# Editing a nanobody against a PepSY-like protein

The target was a bacterial PepSY-like domain-containing protein: MKKLLFLGAISCCLLADTNINPNELPQNIQDFVKTHFTNENIVKAEKDWDSYEIKLSNGTELDFSKSGDIKEIDGKYSPIPDSIMQDVLKLAKENQKNAKLMEIEKEWNGYKLKFNNNYKVYIDNNGTITKTVLDD

The starting binder was a nanobody of 119 residues: QVQLQESGGGLVQAGGSLRLSCAASGSISSILYMGWYRQAPGKEREFVAAIFRGGNTLYRDSVKGRFTISRDNAKNTVYLQMNSLKPEDTAVYYCAAPRGLLSVGLDYWGQGTQVTVSS

Predicted complex (target, then binder):
Amino acid sequence: MKKLLFLGAISCCLLADTNINPNELPQNIQDFVKTHFTNENIVKAEKDWDSYEIKLSNGTELDFSKSGDIKEIDGKYSPIPDSIMQDVLKLAKENQKNAKLMEIEKEWNGYKLKFNNNYKVYIDNNGTITKTVLDD
Amino acid sequence: QVQLQESGGGLVQAGGSLRLSCAASGSISSILYMGWYRQAPGKEREFVAAIFRGGNTLYRDSVKGRFTISRDNAKNTVYLQMNSLKPEDTAVYYCAAPRGLLSVGLDYWGQGTQVTVSS
Repeated sequence: MKKLLFLGAISCCLLADTNINPNELPQNIQDFVKTHFTNENIVKAEKDWDSYEIKLSNGTELDFSKSGDIKEIDGKYSPIPDSIMQDVLKLAKENQKNAKLMEIEKEWNGYKLKFNNNYKVYIDNNGTITKTVLDD
Repeated sequence: QVQLQESGGGLVQAGGSLRLSCAASGSISSILYMGWYRQAPGKEREFVAAIFRGGNTLYRDSVKGRFTISRDNAKNTVYLQMNSLKPEDTAVYYCAAPRGLLSVGLDYWGQGTQVTVSS
């Protein structure tokens, strides 16, 4: 997690990310981007020892574990495509059904979803909405 | 690998009931939830109902109150009890076992079972 490498009270070191060619990304990550972000190009790819980070032409940023699991997707100014969520997850967000998904972050036992109406929805791996809060 | 086998489809008059079954076999310990989808001729496949490993259930609004999804863990079988059937419920019903809440893994599908509701 590069965001945790600030030179604050932590004296260990600055870890430099290594820029890589997008074709050096694991195939499952390349396939994921091609499937869900069909009109976008990868404009930057970086490799850390435990993660891959990707920036797309529409500004979307993606963070994957080395195994290809999603750690975070941040659409920035663009909604995250609905195709990334299974239909059952879409139905579980009933109080946000007209809002667009802007951020996904992996939590310990589920996901945190942020919508363009500034609500955050926490969903566990059993499909249960455990918390809904207005952010801002 | 996971194999899914549906059964219980058929022809029924409007207002009638059917019970669909989906038996799962193979590497089923990795399945987060199982569900039912349906596809009418000329229409896109649509979600109907799901049951999670922890027992939580979800339903499409148009079937809520009429359909009940349940699970028999001893038989690794999921059921869809369909009551008060309407002609618009006519479709091929598919059992599915998606690997997660996000589309990052493989989904498993059955072959489908026809449900026809006559007026």

Numbering runs sequentially along each chain and follows no antibody scheme. The target site combined hydrophobic residues, including Ile70, Ile84, Val88, Leu89 and Tyr111, with polar ones, including Gln86, Asp87, Asn125 and Asn126. The nanobody met it with all three binding loops (CDR1, CDR2 and CDR3) and part of its framework.

All structures and binding outcomes here were predicted by computer, and none was measured. Each variant was made from the best design so far.

## 1. L101Q

Binder Leu101, in CDR3, lay against target Leu89 and Tyr111 and shared a backbone hydrogen bond with Gln86. With L101Q introduced, binding was predicted to weaken, and the edit was dropped. The variant could not be placed reliably on the target. Glutamine's polar amide was probably a poor match for these hydrophobic neighbours.

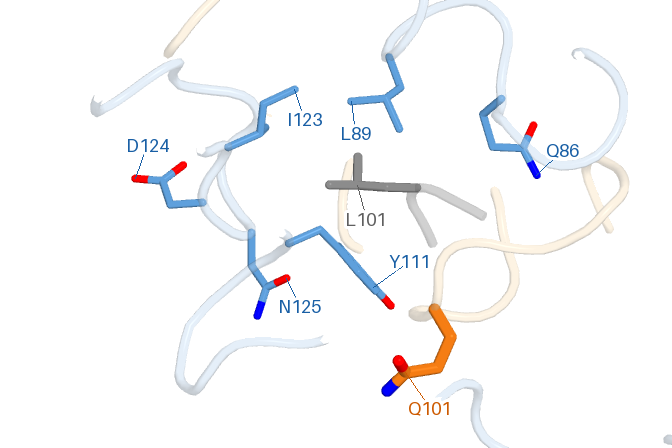
L101Q overlaid on the earlier pose, with the old side chain gray, the new one orange and target residues, including Gln86, Leu89 and Tyr111, blue. These views use one predicted model apiece and draw its polar contacts as dashes; the text follows the consensus of the predictions, so the two can differ.

## 2. F52A

Binder Phe52, in CDR2, rested on target Val88, Asn126 and Gly127. Predicted binding under F52A was severely impaired, so phenylalanine stayed. No dependable pose emerged, but alanine's methyl group presumably could not cover the surface that the ring had buried.

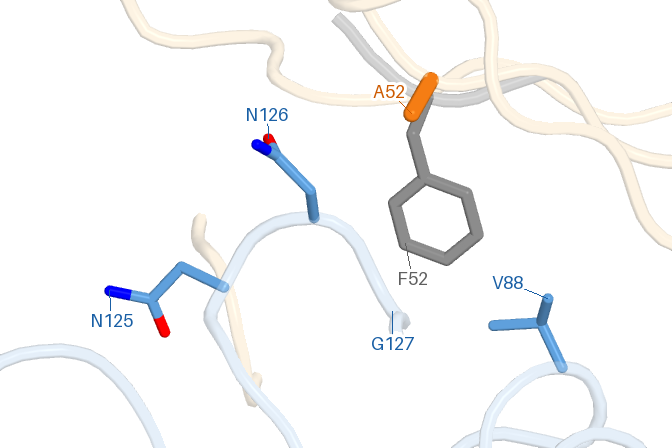
F52A overlaid on the earlier pose, beside target Val88, Asn126 and Gly127.

## 3. L101V

L101V shortened the binder leucine that touched target Leu89 and Tyr111. It was predicted to be highly detrimental to binding and was discarded. The pose was uncertain. Valine is hydrophobic, but it branches right beside the backbone, at the beta carbon, and probably could not reproduce leucine's fit.

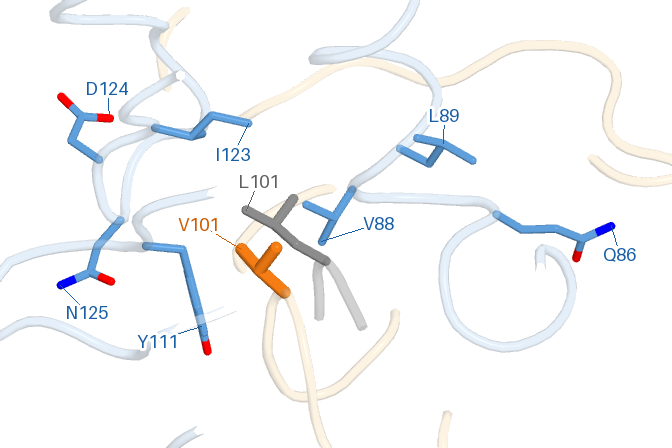
L101V with target Gln86, Leu89, Tyr111 and Ile123.

## 4. F52R

F52R replaced the binder ring over target Val88, Asn126 and Gly127 with a long, positively charged side chain. With this edit, binding was expected to weaken greatly, and it was not kept. No trustworthy complex was obtained. Flexible arginine is costly to remove from water and was likely a poor substitute for a compact ring.

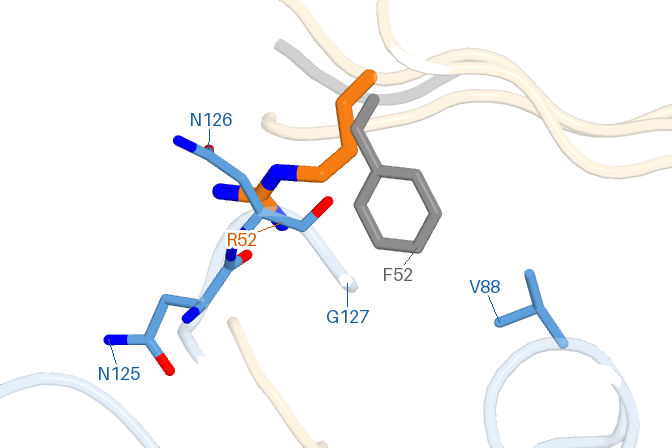
F52R overlaid on the earlier pose, near target Val88, Asn126 and Gly127.

## 5. L101I

L101I swapped the binder leucine beside target Leu89 and Tyr111 for its isomer. Modelled binding was strongly impaired, and the starting design remained the best so far. There was no reliable pose to inspect. Since isoleucine matches leucine in size but branches like valine, shape appeared to matter as well as hydrophobicity.

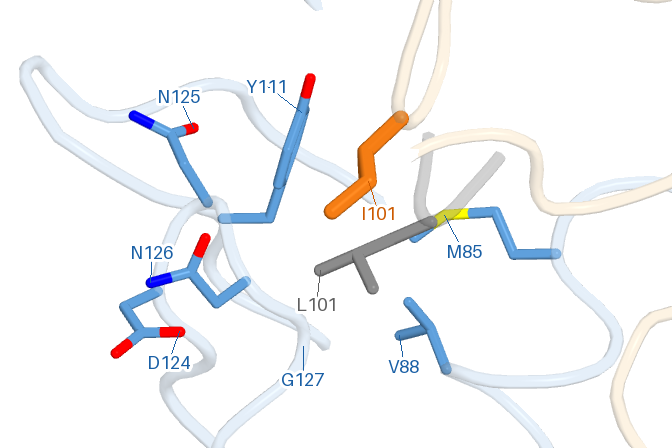
L101I with target Met85, Val88 and Tyr111.

## 6. P98F

Binder Pro98, in CDR3, only grazed target Gln86. P98F was predicted to be highly beneficial for binding and was carried forward.

Phe98 packed against target Gln86. Elsewhere, binder framework residue Tyr37 gained a hydrogen bond to target Asp87 and binder Leu101 reached target Ile123, while binder Leu102 lost contact with target Met85. The larger ring probably buried more surface, and removing proline's backbone constraint may have let the loop settle differently. This edit could not separate the two effects.

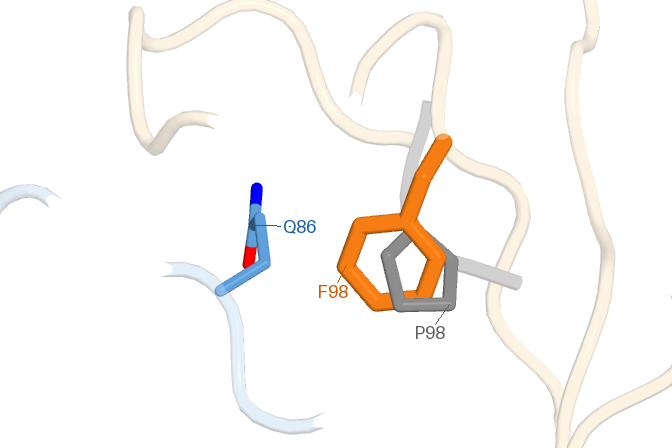
P98F beside target Gln86.

## 7. D107S

Binder Asp107, in CDR3, formed a hydrogen bond with target Gln86. With D107S introduced, binding was predicted to weaken, so aspartate stayed.

Ser107 made no lasting contact with the target. Binder Leu101 and Leu102 both gained contact with target Leu89 while losing Ile123 and Ile84, respectively. Losing touch with Gln86 may have contributed, but the packing also shifted, so the hydrogen bond alone could not be blamed.

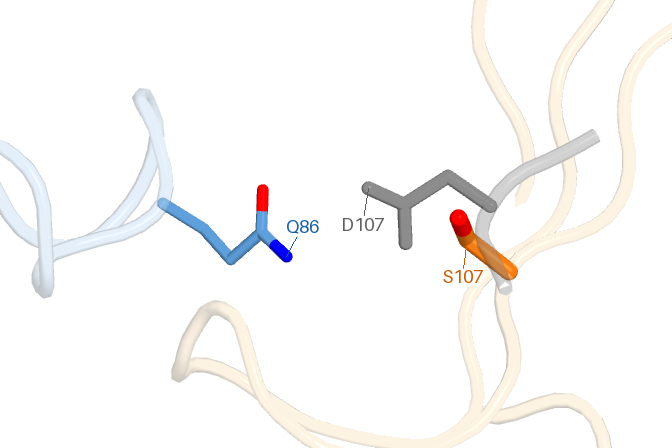
D107S beside target Gln86.

## 8. L101H

In the best design so far, binder Leu101 touched target Tyr111 and Ile123 and kept its backbone bond to Gln86. Computed binding under L101H was badly impaired, and the edit was dropped. The variant's placement was unresolved. A flat, polar imidazole probably suited this hydrophobic patch in neither shape nor chemistry.

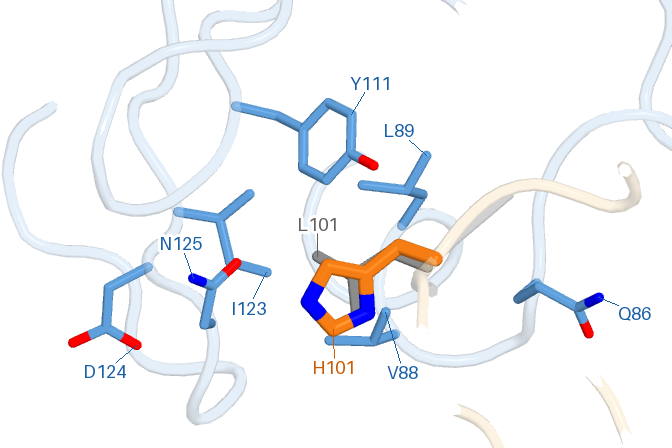
L101H with target Gln86, Leu89, Tyr111 and Ile123.

## 9. V104I

Binder Val104, in CDR3, contacted target Phe32 and Ile70. V104I was predicted to be neutral for binding and was not adopted. The new isoleucine touched target Ile70 but no longer Phe32, suggesting that neither the extra carbon nor that contact mattered much.

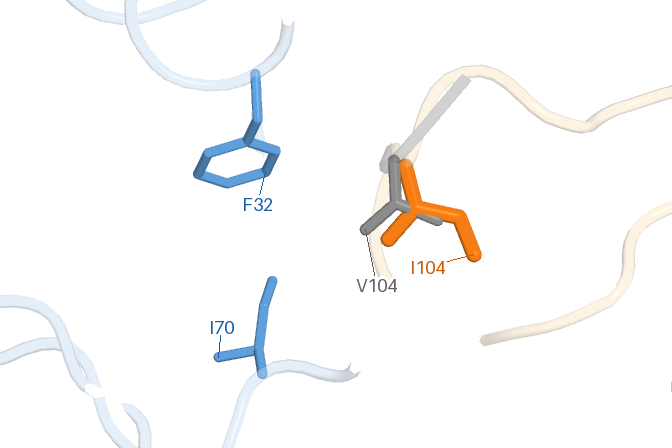
V104I with target Phe32 and Ile70.

## 10. F52D

F52D put a short, acidic side chain where the binder's ring had covered target Val88, Asn126 and Gly127. With this edit, binding was expected to weaken sharply, and it was discarded. No convincing pose was found. Aspartate likely gave up the ring's packing while bringing a charge next to hydrophobic Val88.

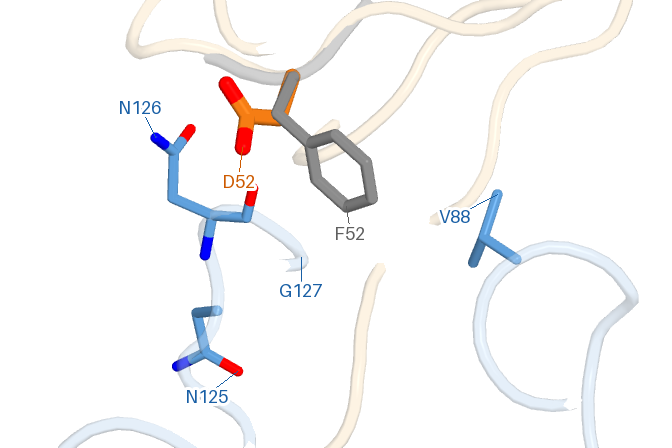
F52D overlaid on the earlier pose, beside target Val88, Asn126 and Gly127.

## 11. G100S

Binder Gly100, in CDR3, made only glancing contact with target Gln86. Predicted binding under G100S was improved, and the edit joined P98F. Ser100 merely brushed target Gln86 and Tyr111, so the contacts did not explain the gain. Replacing flexible glycine may have steadied the loop.

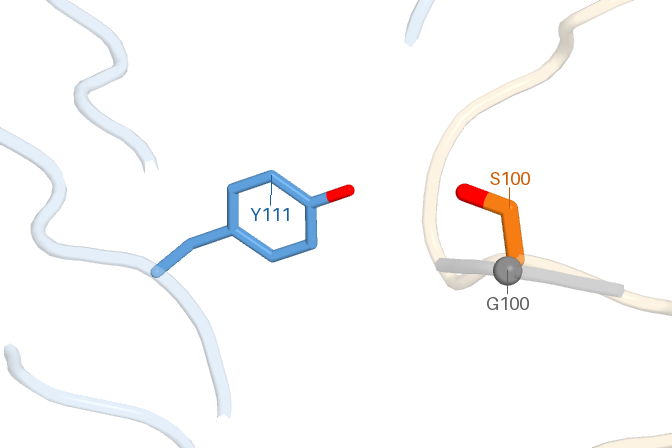
G100S beside target Tyr111.

## 12. F52H

F52H exchanged the binder's phenyl ring on target Val88, Asn126 and Gly127 for a smaller, more polar ring. It was predicted to be detrimental to binding and was not kept.

His52 retained all three contacts and added a hydrogen bond to the backbone of target Asn125. A new hydrogen bond need not be a net gain, because polar groups give up bonds to water on burial. The larger, nonpolar ring probably suited this surface better.

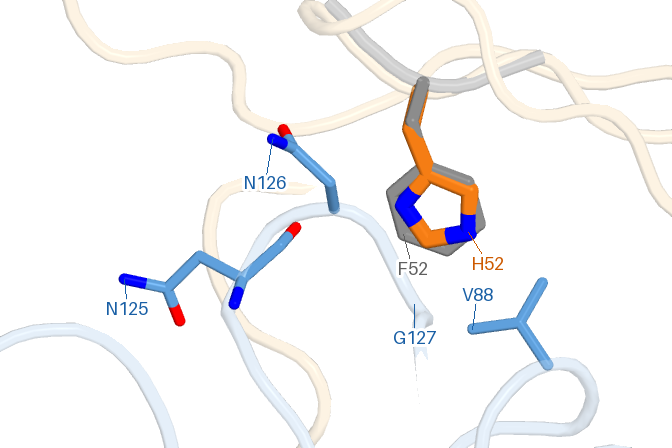
F52H with target Val88, Asn125, Asn126 and Gly127.

## 13. D107T

D107T removed the binder carboxylate that hydrogen-bonded to target Gln86. With this edit, binding was predicted to stay about the same, and the best design so far kept aspartate.

Thr107 only skimmed Gln86, while binder Ser103 gained a hydrogen bond to the backbone of target Ser83. That bond may have offset the loss. The bond from Asp107 thus seemed replaceable, although threonine, unlike serine, was tested with G100S present.

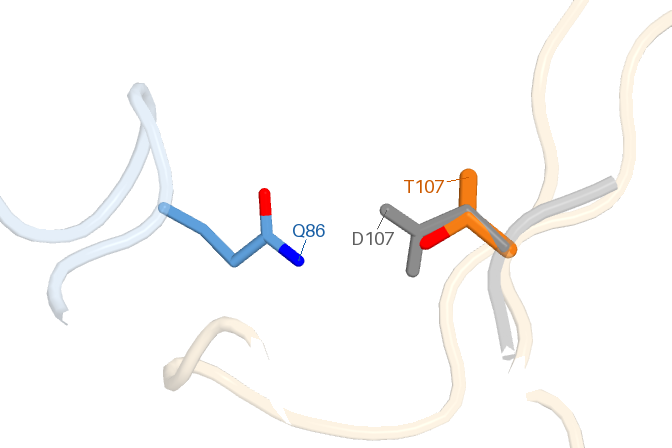
D107T beside target Gln86.

## 14. S100D

Binder Ser100 lightly touched target Gln86 and Tyr111. Modelled binding under S100D was improved, and aspartate was carried forward alongside Phe98. Asp100 both packed against target Tyr111 and formed a hydrogen bond with it. A carboxylate is a good acceptor for a tyrosine hydroxyl, which plausibly accounted for the gain.

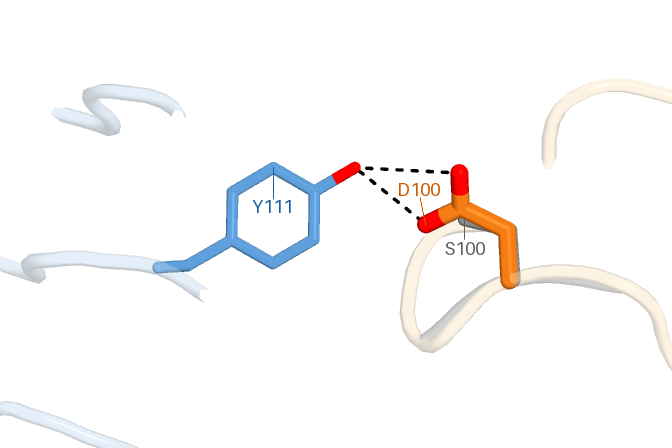
S100D beside target Tyr111.

## 15. S103E

Binder Ser103, in CDR3, lay against target Ile84 and used its backbone to hydrogen-bond with target His36 and the Ile84 backbone. S103E was predicted to be neutral for binding and was not adopted. Glu103 kept these interactions and added packing against His36. The position probably tolerated the change because its backbone did much of the work.

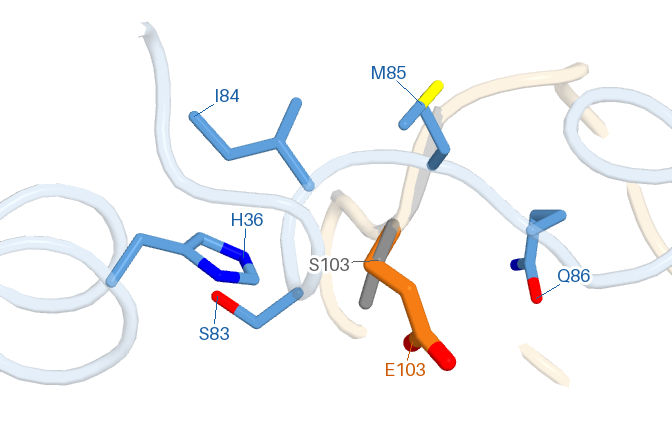
S103E with target His36, Ser83 and Ile84.

## 16. L102V

Binder Leu102, in CDR3, sat among target Ile70, Ile84, Ile104 and Tyr111. With L102V introduced, binding was expected to weaken, so leucine stayed. Val102 lost target Ile104 while keeping the other contacts, suggesting that it was too short to span this hydrophobic cluster.

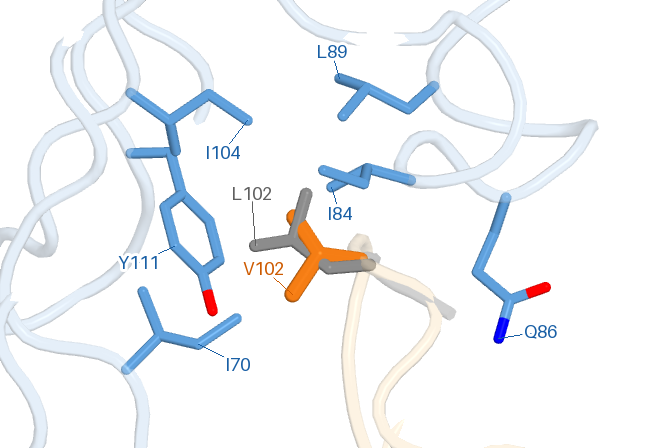
L102V with target Ile70, Ile84, Ile104 and Tyr111.

## The final design

The best design overall carried P98F/G100D, with Asp100 reached by way of serine. Its modelled interface was confident, and it was predicted to bind far better than the start.

Final sequence: QVQLQESGGGLVQAGGSLRLSCAASGSISSILYMGWYRQAPGKEREFVAAIFRGGNTLYRDSVKGRFTISRDNAKNTVYLQMNSLKPEDTAVYYCAAFRDLLSVGLDYWGQGTQVTVSS

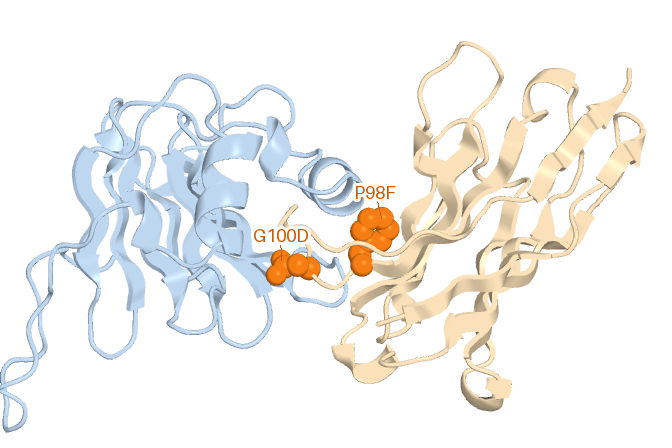
The final complex, with the target pale blue, the binder pale orange and the P98F/G100D side chains as orange spheres.

## What this target wants from a binder

The predictions favored a CDR3 that hydrogen-bonded through its backbone to target His36, Ile84 and Gln86 while presenting two leucines to the hydrophobic surface around Tyr111. Binder Leu101 outperformed both polar and beta-branched replacements, and Leu102 appeared to need its full reach. In CDR2, binder Phe52 was preferred over target Val88, Asn126 and Gly127, where histidine fared worse and tiny or charged side chains far worse.

The predicted gains came from binder positions that had scarcely touched the target: an aromatic ring at 98 against target Gln86, and an aspartate at 100 paired with target Tyr111. Binder positions 103 and 104 each tolerated the one replacement tried, and 107 accepted threonine but suffered with serine. Overall, the predictions favored building up marginal contacts while avoiding smaller, more polar or differently branched side chains at the hydrophobic anchors.